A binder for the ribonuclease P protein component from Chromatiaceae faces a mixed chemical problem: the site offers nonpolar side chains on exposed strands, but charged groups lie among and around them. Covering the greasy parts means finding partners for those charges or leaving them in water. All structures and binding effects here are computed, and would take experiments to confirm.

Target: MFAEPKRTGKSGFVVLYRYNELEQPRLGLAISKKCARRAVDRNRLKRIVRESFRIHRERLPGVDIVVLCSHGATSHPNRRLFQALEQAWASIRNTACAAS

Starting binder: MSKKEKKEEEELRREMWKAVFSFLFEQIRAVDNGLITDEEAKRNLEMMINIIIEYFKQQGRYKLVKEMEEVRAEFRKVMKEVGLSQ

Co-folded model of the target and the binder:
Amino acid sequence: MFAEPKRTGKSGFVVLYRYNELEQPRLGLAISKKCARRAVDRNRLKRIVRESFRIHRERLPGVDIVVLCSHGATSHPNRRLFQALEQAWASIRNTACAAS
Amino acid sequence: MSKKEKKEEEELRREMWKAVFSFLFEQIRAVDNGLITDEEAKRNLEMMINIIIEYFKQQGRYKLVKEMEEVRAEFRKVMKEVGLSQ
């Protein structure tokens, strides 16, 4: 496993991660007012990320994950946001597999 | 450098990355829980990076200083991308 953190994500999500020694994934959210001005928008993005993480956590390695939003995240429909997060989780899994 | 010194430096490097990301993770959770703002978290993270740089300089570990300076540059780049550059 890598010592340094890694980056993935698209569609207005920046996903930073580092494999941990806990053998379980953990999630942190940084949904700023700069990327989602309205509280309703921030809460929508948070719910989408938390739900996607909940659905896919059983297939994730021991990894600490930080999800940040960037410009344009709130303009995407829910389906696009879920697809982007699935791609991020897949990248995390693929990097762990390639490292072994 | 001896083999023991190389092993010690690599262990210190691993501890550095563990500490940096653990601090990042705790700051992000504090933002999520409404305890601090994202601007405060950004400032705290940059302060921590600068403190680590000074610590390695004082120990004469200039390879780790260079690596941490690259981390600082990447951190600033990510912060700009997510709209926290100010």

The binder's first helix lays F21, L24, F25 and I28 across the strands, with W17 against the target's N-terminal loop. Its third helix adds V82 and a salt bridge from E81. Each round edits the parent, the best binder so far.

Round 1 makes K18Y and L84D, and the variant is predicted to bind worse. In the parent, K18 only grazes target R18 and E21, and L84 grazes target S32 and K34. The variant cannot be placed reliably, and such light contacts leave the loss unexplained.

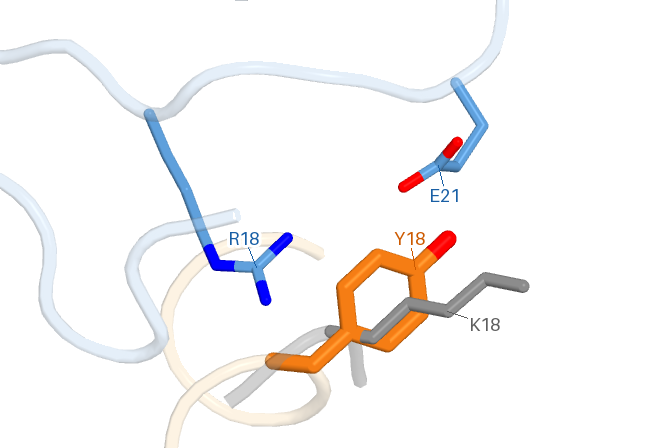
K18Y beside target R18 and E21, with the old side chain gray, the new one orange and target residues blue. The close-ups each come from a single predicted structure, whose polar contacts are dashed; some don't hold up in repeat predictions, and the text doesn't count them.

Round 2 combines R14E, F21H, F25M and E67L, and predicted binding is far worse. F21 had nestled among target P5, L16, Y17, R18 and D64, with F25 against target R26, L27 and D64. No dependable pose emerges, but losing both phenyl rings probably matters most.

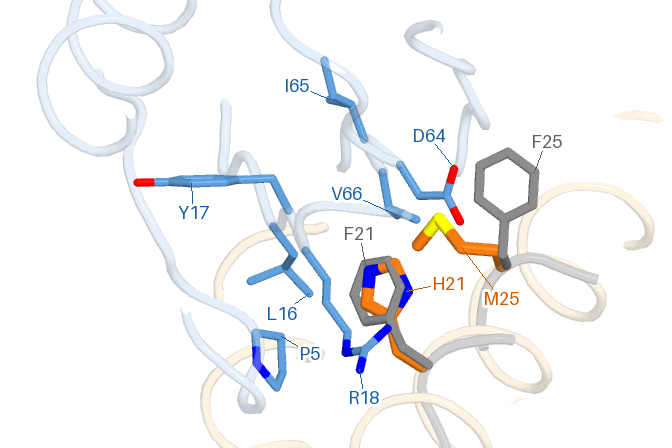
F21H and F25M overlaid on the parent's pose, near target L16, R18, D64 and V66.

With R14K, E81N and G83I, round 3 is predicted to bind worse. Neutral asparagine cannot reproduce E81's salt bridge to target R7, while the other two positions had only glancing contacts. The new placement is uncertain, so that explanation is tentative.

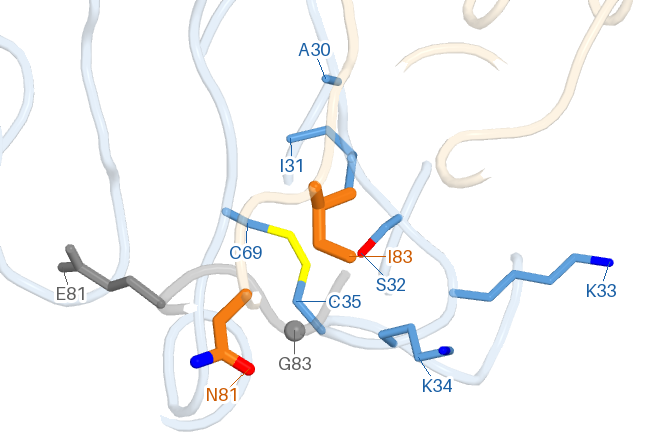
E81N and G83I overlaid on the parent's pose, near target S32, K34 and C69.

Round 4, R29M with E81I, is predicted to bind about the same, and the parent stays. R29's hydrogen bond to the backbone of target L27 and E81's bridge to target R7 both give way to light nonpolar contact. Neither seems indispensable, which weakens the explanation for round 3.

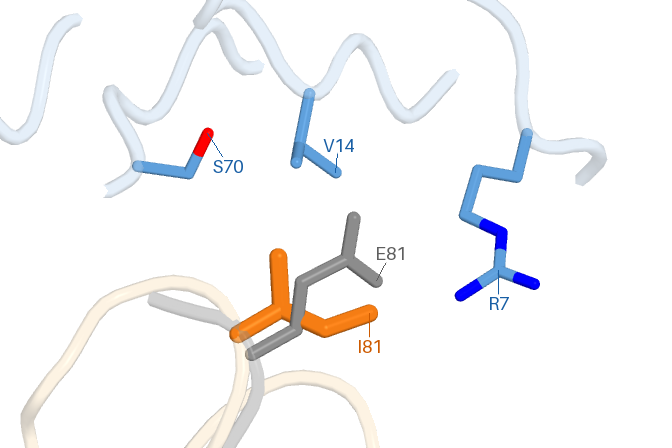
E81I beside target R7, V14 and S70.

F25Q, R29E and D32F, in round 5, give a design predicted to bind far worse. A packing ring becomes polar, and the aspartate that paired with target K46 and R50 becomes a ring unable to balance their charge. Either could be costly, though there is no trustworthy pose to inspect.

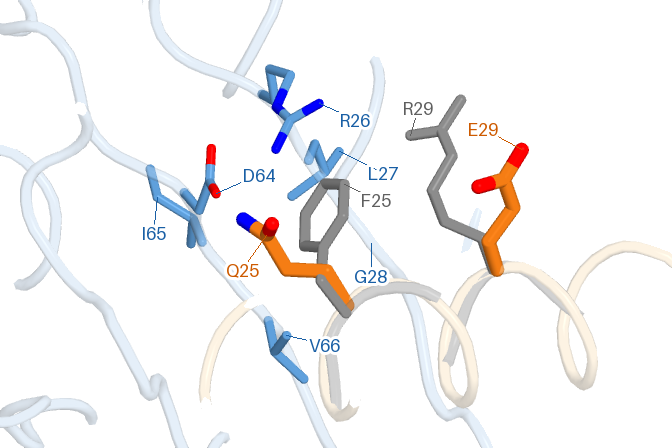
F25Q and R29E overlaid on the parent's pose, near target R26, L27 and D64.

Round 6 makes I28A and K57R, is predicted to bind far better, and supplies the new parent. Isoleucine had touched target G28, L29, A30 and V66, of which alanine keeps only V66. Yet its neighbours gain: F25 reaches target I65, V31 meets target A30, and D32 rests against target L29, although V82 leaves target V14. The smaller side chain may let the helix settle closer to the strands. Position 57 has no lasting contact either way, but its contribution cannot be separated.

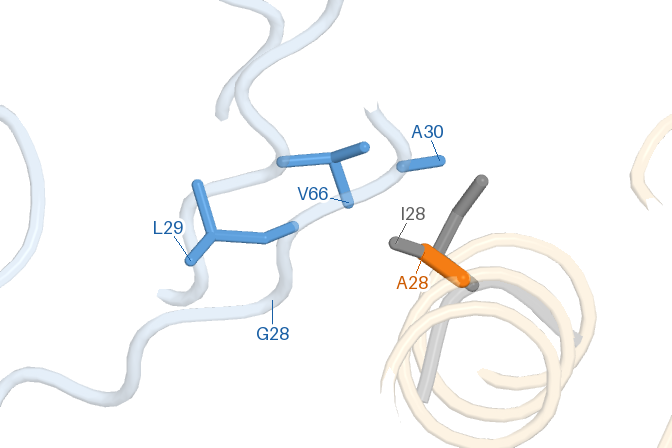
I28A facing target G28, L29, A30 and V66.

Round 7 brings L35V, D38A, E74L and V78I; the result is predicted to bind better, and all four carry forward. The longer I78 adds a light touch on target L16, and A28 now meets target G28. A38 stays against target S32 but loses aspartate's hydrogen bond to the backbone of target K33, while V35 and L74 make no lasting contact. Snugger nonpolar packing may outweigh the lost bond.

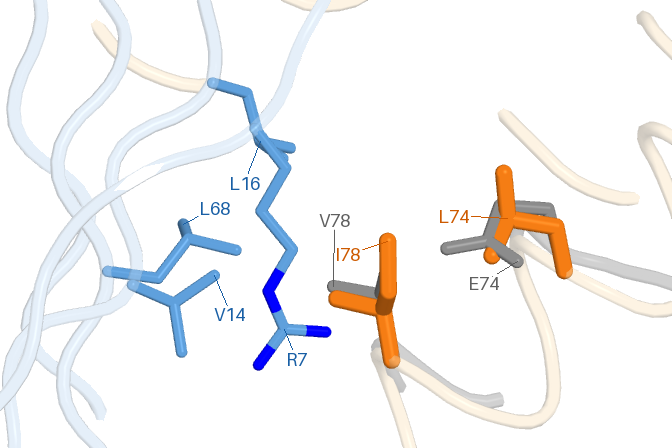
V78I and E74L near target R7, V14, L16 and L68.

For W17T, R29I and G83S in round 8, predicted binding is far worse. The indole of W17 had spread over target A3, E4 and P5, whereas threonine just brushes E4. The binder shifts, R13 loses its bridge to target E4, and F21 and L24 come off target V66. Contacts at 29 and 83 remain faint, making the tryptophan the likeliest cause.

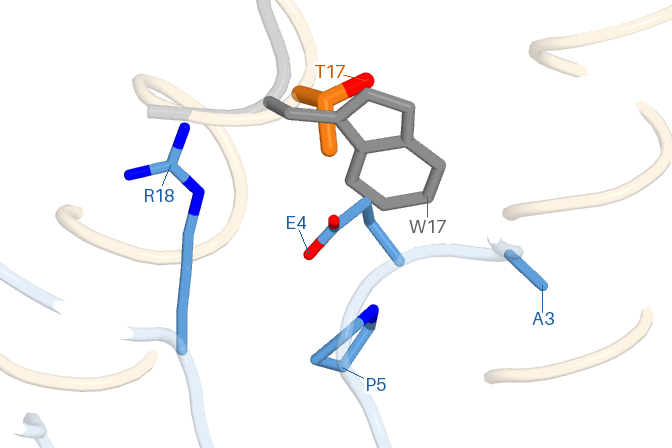
W17T beside target A3, E4, P5 and R18.

Round 9 tries F21S, F25M and L84K, which together are predicted to bind far worse. By now both rings also reach target V66, and serine is too small and polar to cover F21's patch. As in round 2, replacing both leaves no reliable pose.

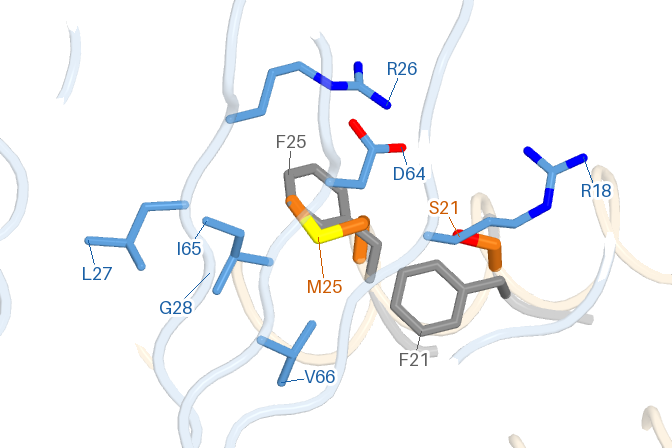
F21S and F25M near target R18, R26, D64 and V66.

The round 10 variant, F25L, I78E, V82A and G83E, is predicted to bind worse. Leucine holds target R26, D64 and V66 but gives up L27 and G28. The third helix also loosens: E78 makes no lasting contact, A82 leaves target L68 and C69, and E81 loses target R7. New hydrogen bonds from R14 and R29 apparently cannot compensate.

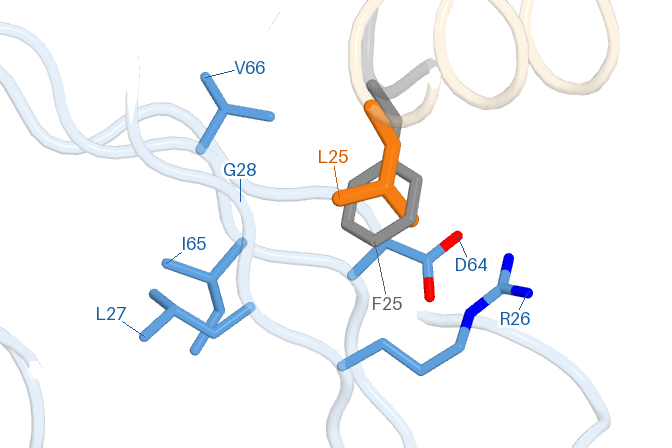
F25L against target R26, L27, G28, D64 and V66.

Round 11 introduces K42A, V71A and S85G, and this design, predicted to bind better, becomes the parent. None of these positions holds the target before or after. Elsewhere, R14 gains a hydrogen bond to the backbone of target M1, and L24 eases off target V66. The effect is presumably indirect, and the contacts do not really explain it.

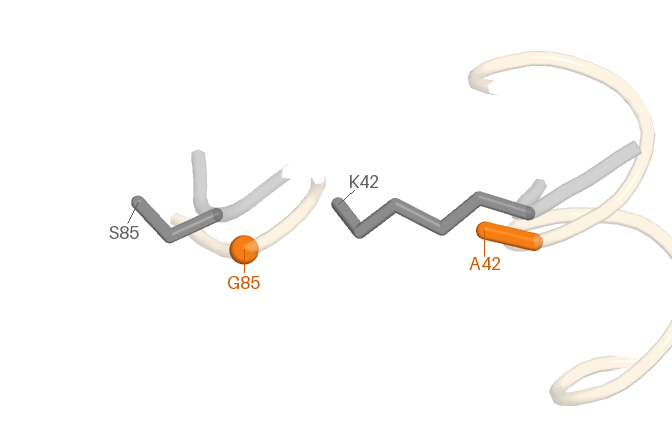
K42A and S85G, with no target residue near enough to draw.

K18I, F21A, D32G and E39R make up round 12, which is predicted to bind far worse. The edits remove K18's bridge to target E21, F21's broad packing, and D32's bridges to target K46 and R50. Glycine may also weaken the helix. With no credible pose, the blame cannot be divided.

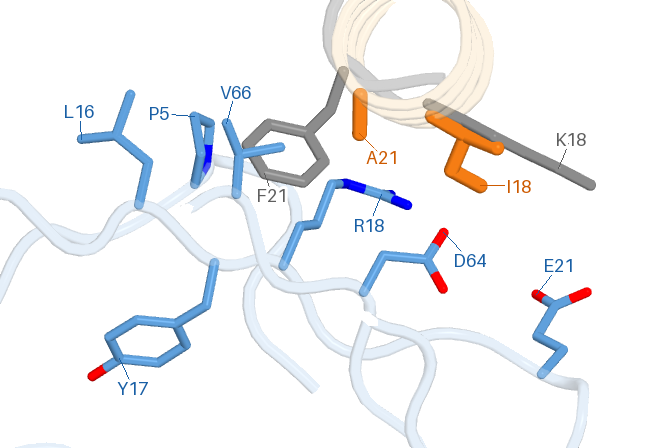
F21A and K18I overlaid on the parent's pose, near target L16, R18, E21 and D64.

Round 13 pairs L24H with L84R and is predicted to bind worse. Histidine presses on target V66, where leucine only skimmed target L16 and V66, but burying a polar ring there may cost more than it returns. Position 84 trades a light touch on target S32 for one on H71, and V82 loses target V14 and S70.

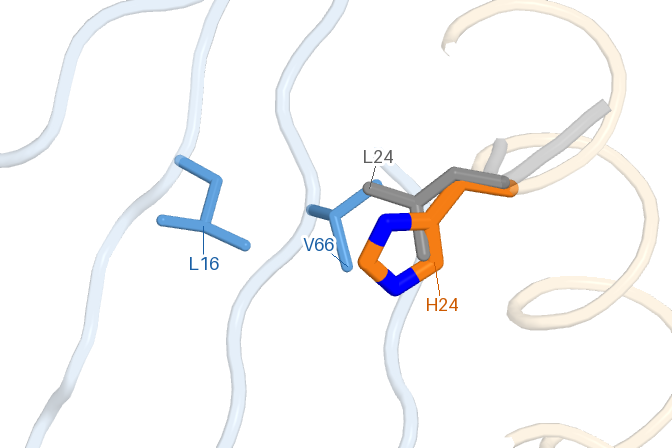
L24H beside target L16 and V66.

After R14W, A28Y and F75W in round 14, the design is predicted to bind far worse. W14 covers target M1, F2 and A3 but lacks arginine's hydrogen bond, and W75 still only grazes target L16. Y28 reaches target A30, V66 and L68, while A38 loses target S32. Bulk at 28 may prop the helix away, consistent with round 6.

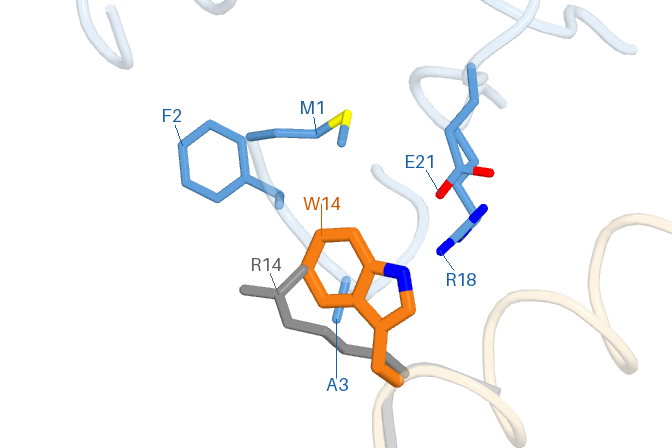
R14W near target M1, F2 and A3.

Round 15 makes R13A, W17L and R29K, and predicted binding is worse. Alanine drops the bridge to target E4, leucine meets target M1 instead of A3, E4 and P5, and lysine only brushes target G28, where arginine had packed. R14 also loses its hold, so a looser grip on the target's N-terminal loop is plausible.

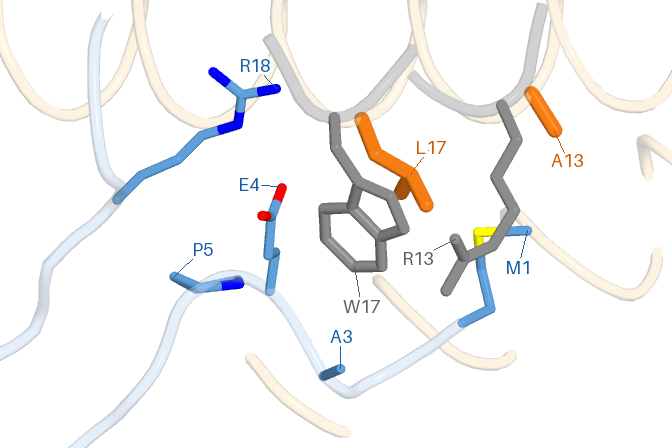
W17L and R13A near target M1, A3, E4 and P5.

With K18E, E81R, V82L and L84I, round 16 is predicted to bind far worse. The charge reversals break the bridges to target E21 and R7, and R81 sits close to target R7. That repulsion may hurt more than the mere loss of charge in round 4. L82 also misses target V14, and a new bridge from E39 to target K34 brings no rescue.

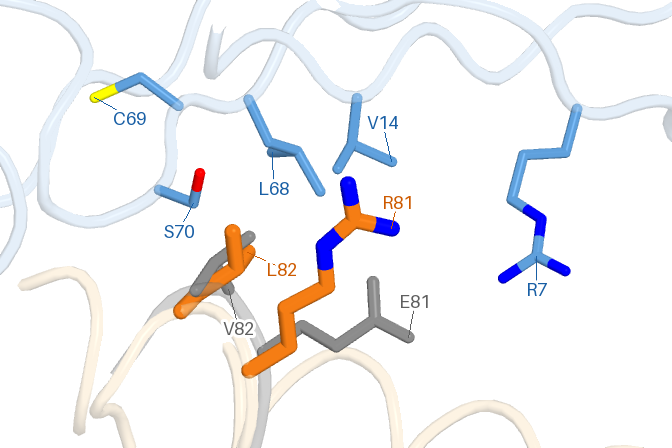
V82L and E81R near target R7, V14, L68 and S70.

Round 17, F25V with V82L, is predicted to bind worse. Valine keeps target D64 and V66 but falls short of R26, L27 and G28. Leucine keeps target L68 and S70 but loses V14 and C69. Both edits preserve nonpolar character, suggesting that shape matters too.

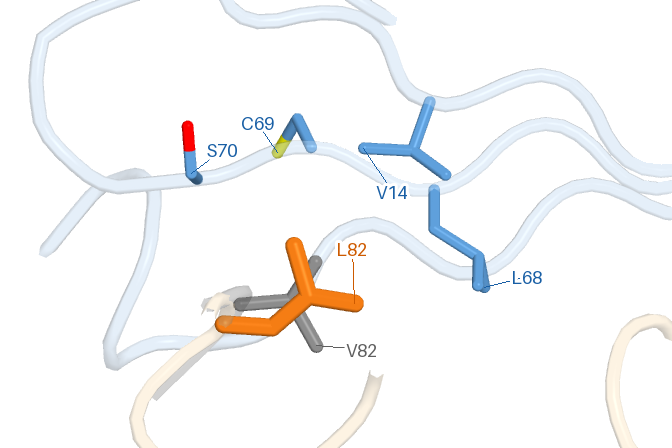
V82L against target V14, L68, C69 and S70.

The best design is the one from round 11, predicted to bind far better than the start, with a confidently modelled interface. It carries I28A, L35V, D38A, K42A, K57R, V71A, E74L, V78I and S85G.

Final binder: MSKKEKKEEEELRREMWKAVFSFLFEQARAVDNGVITAEEAARNLEMMINIIIEYFRQQGRYKLVKEMEEARALFRKIMKEVGLGQ

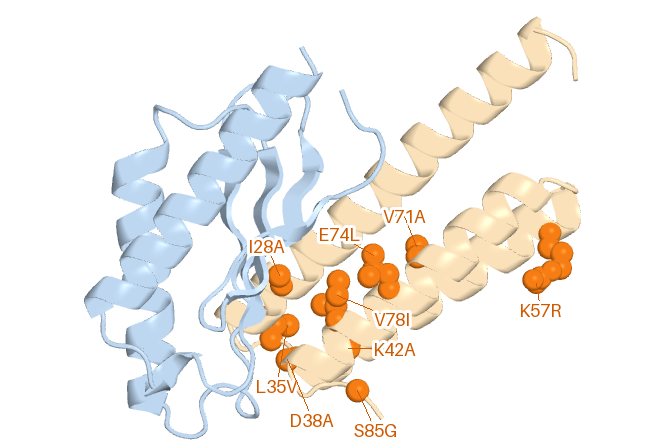
The final complex, with the target pale blue, the binder pale orange and side chains that differ from the start as orange spheres.

The predictions favor a helix lying close along the target's strands, although every edit came with others, so individual roles remain inferences. The binder's interface rests on phenylalanines at 21 and 25, a small alanine at 28, and tryptophan at 17 over the target's N-terminal loop. Valine at 82 suits the patch around target V14 and L68, with a nonpolar neighbour at 78. Around this core, the favored charges are complementary: D32 for target K46 and R50, R13 for target E4, K18 for target E21 and, less critically, E81 for target R7. The changes to avoid are shrinking the aromatic anchors, adding bulk at 28, putting polar groups against the nonpolar strand surface, and facing target R7 with a positive charge.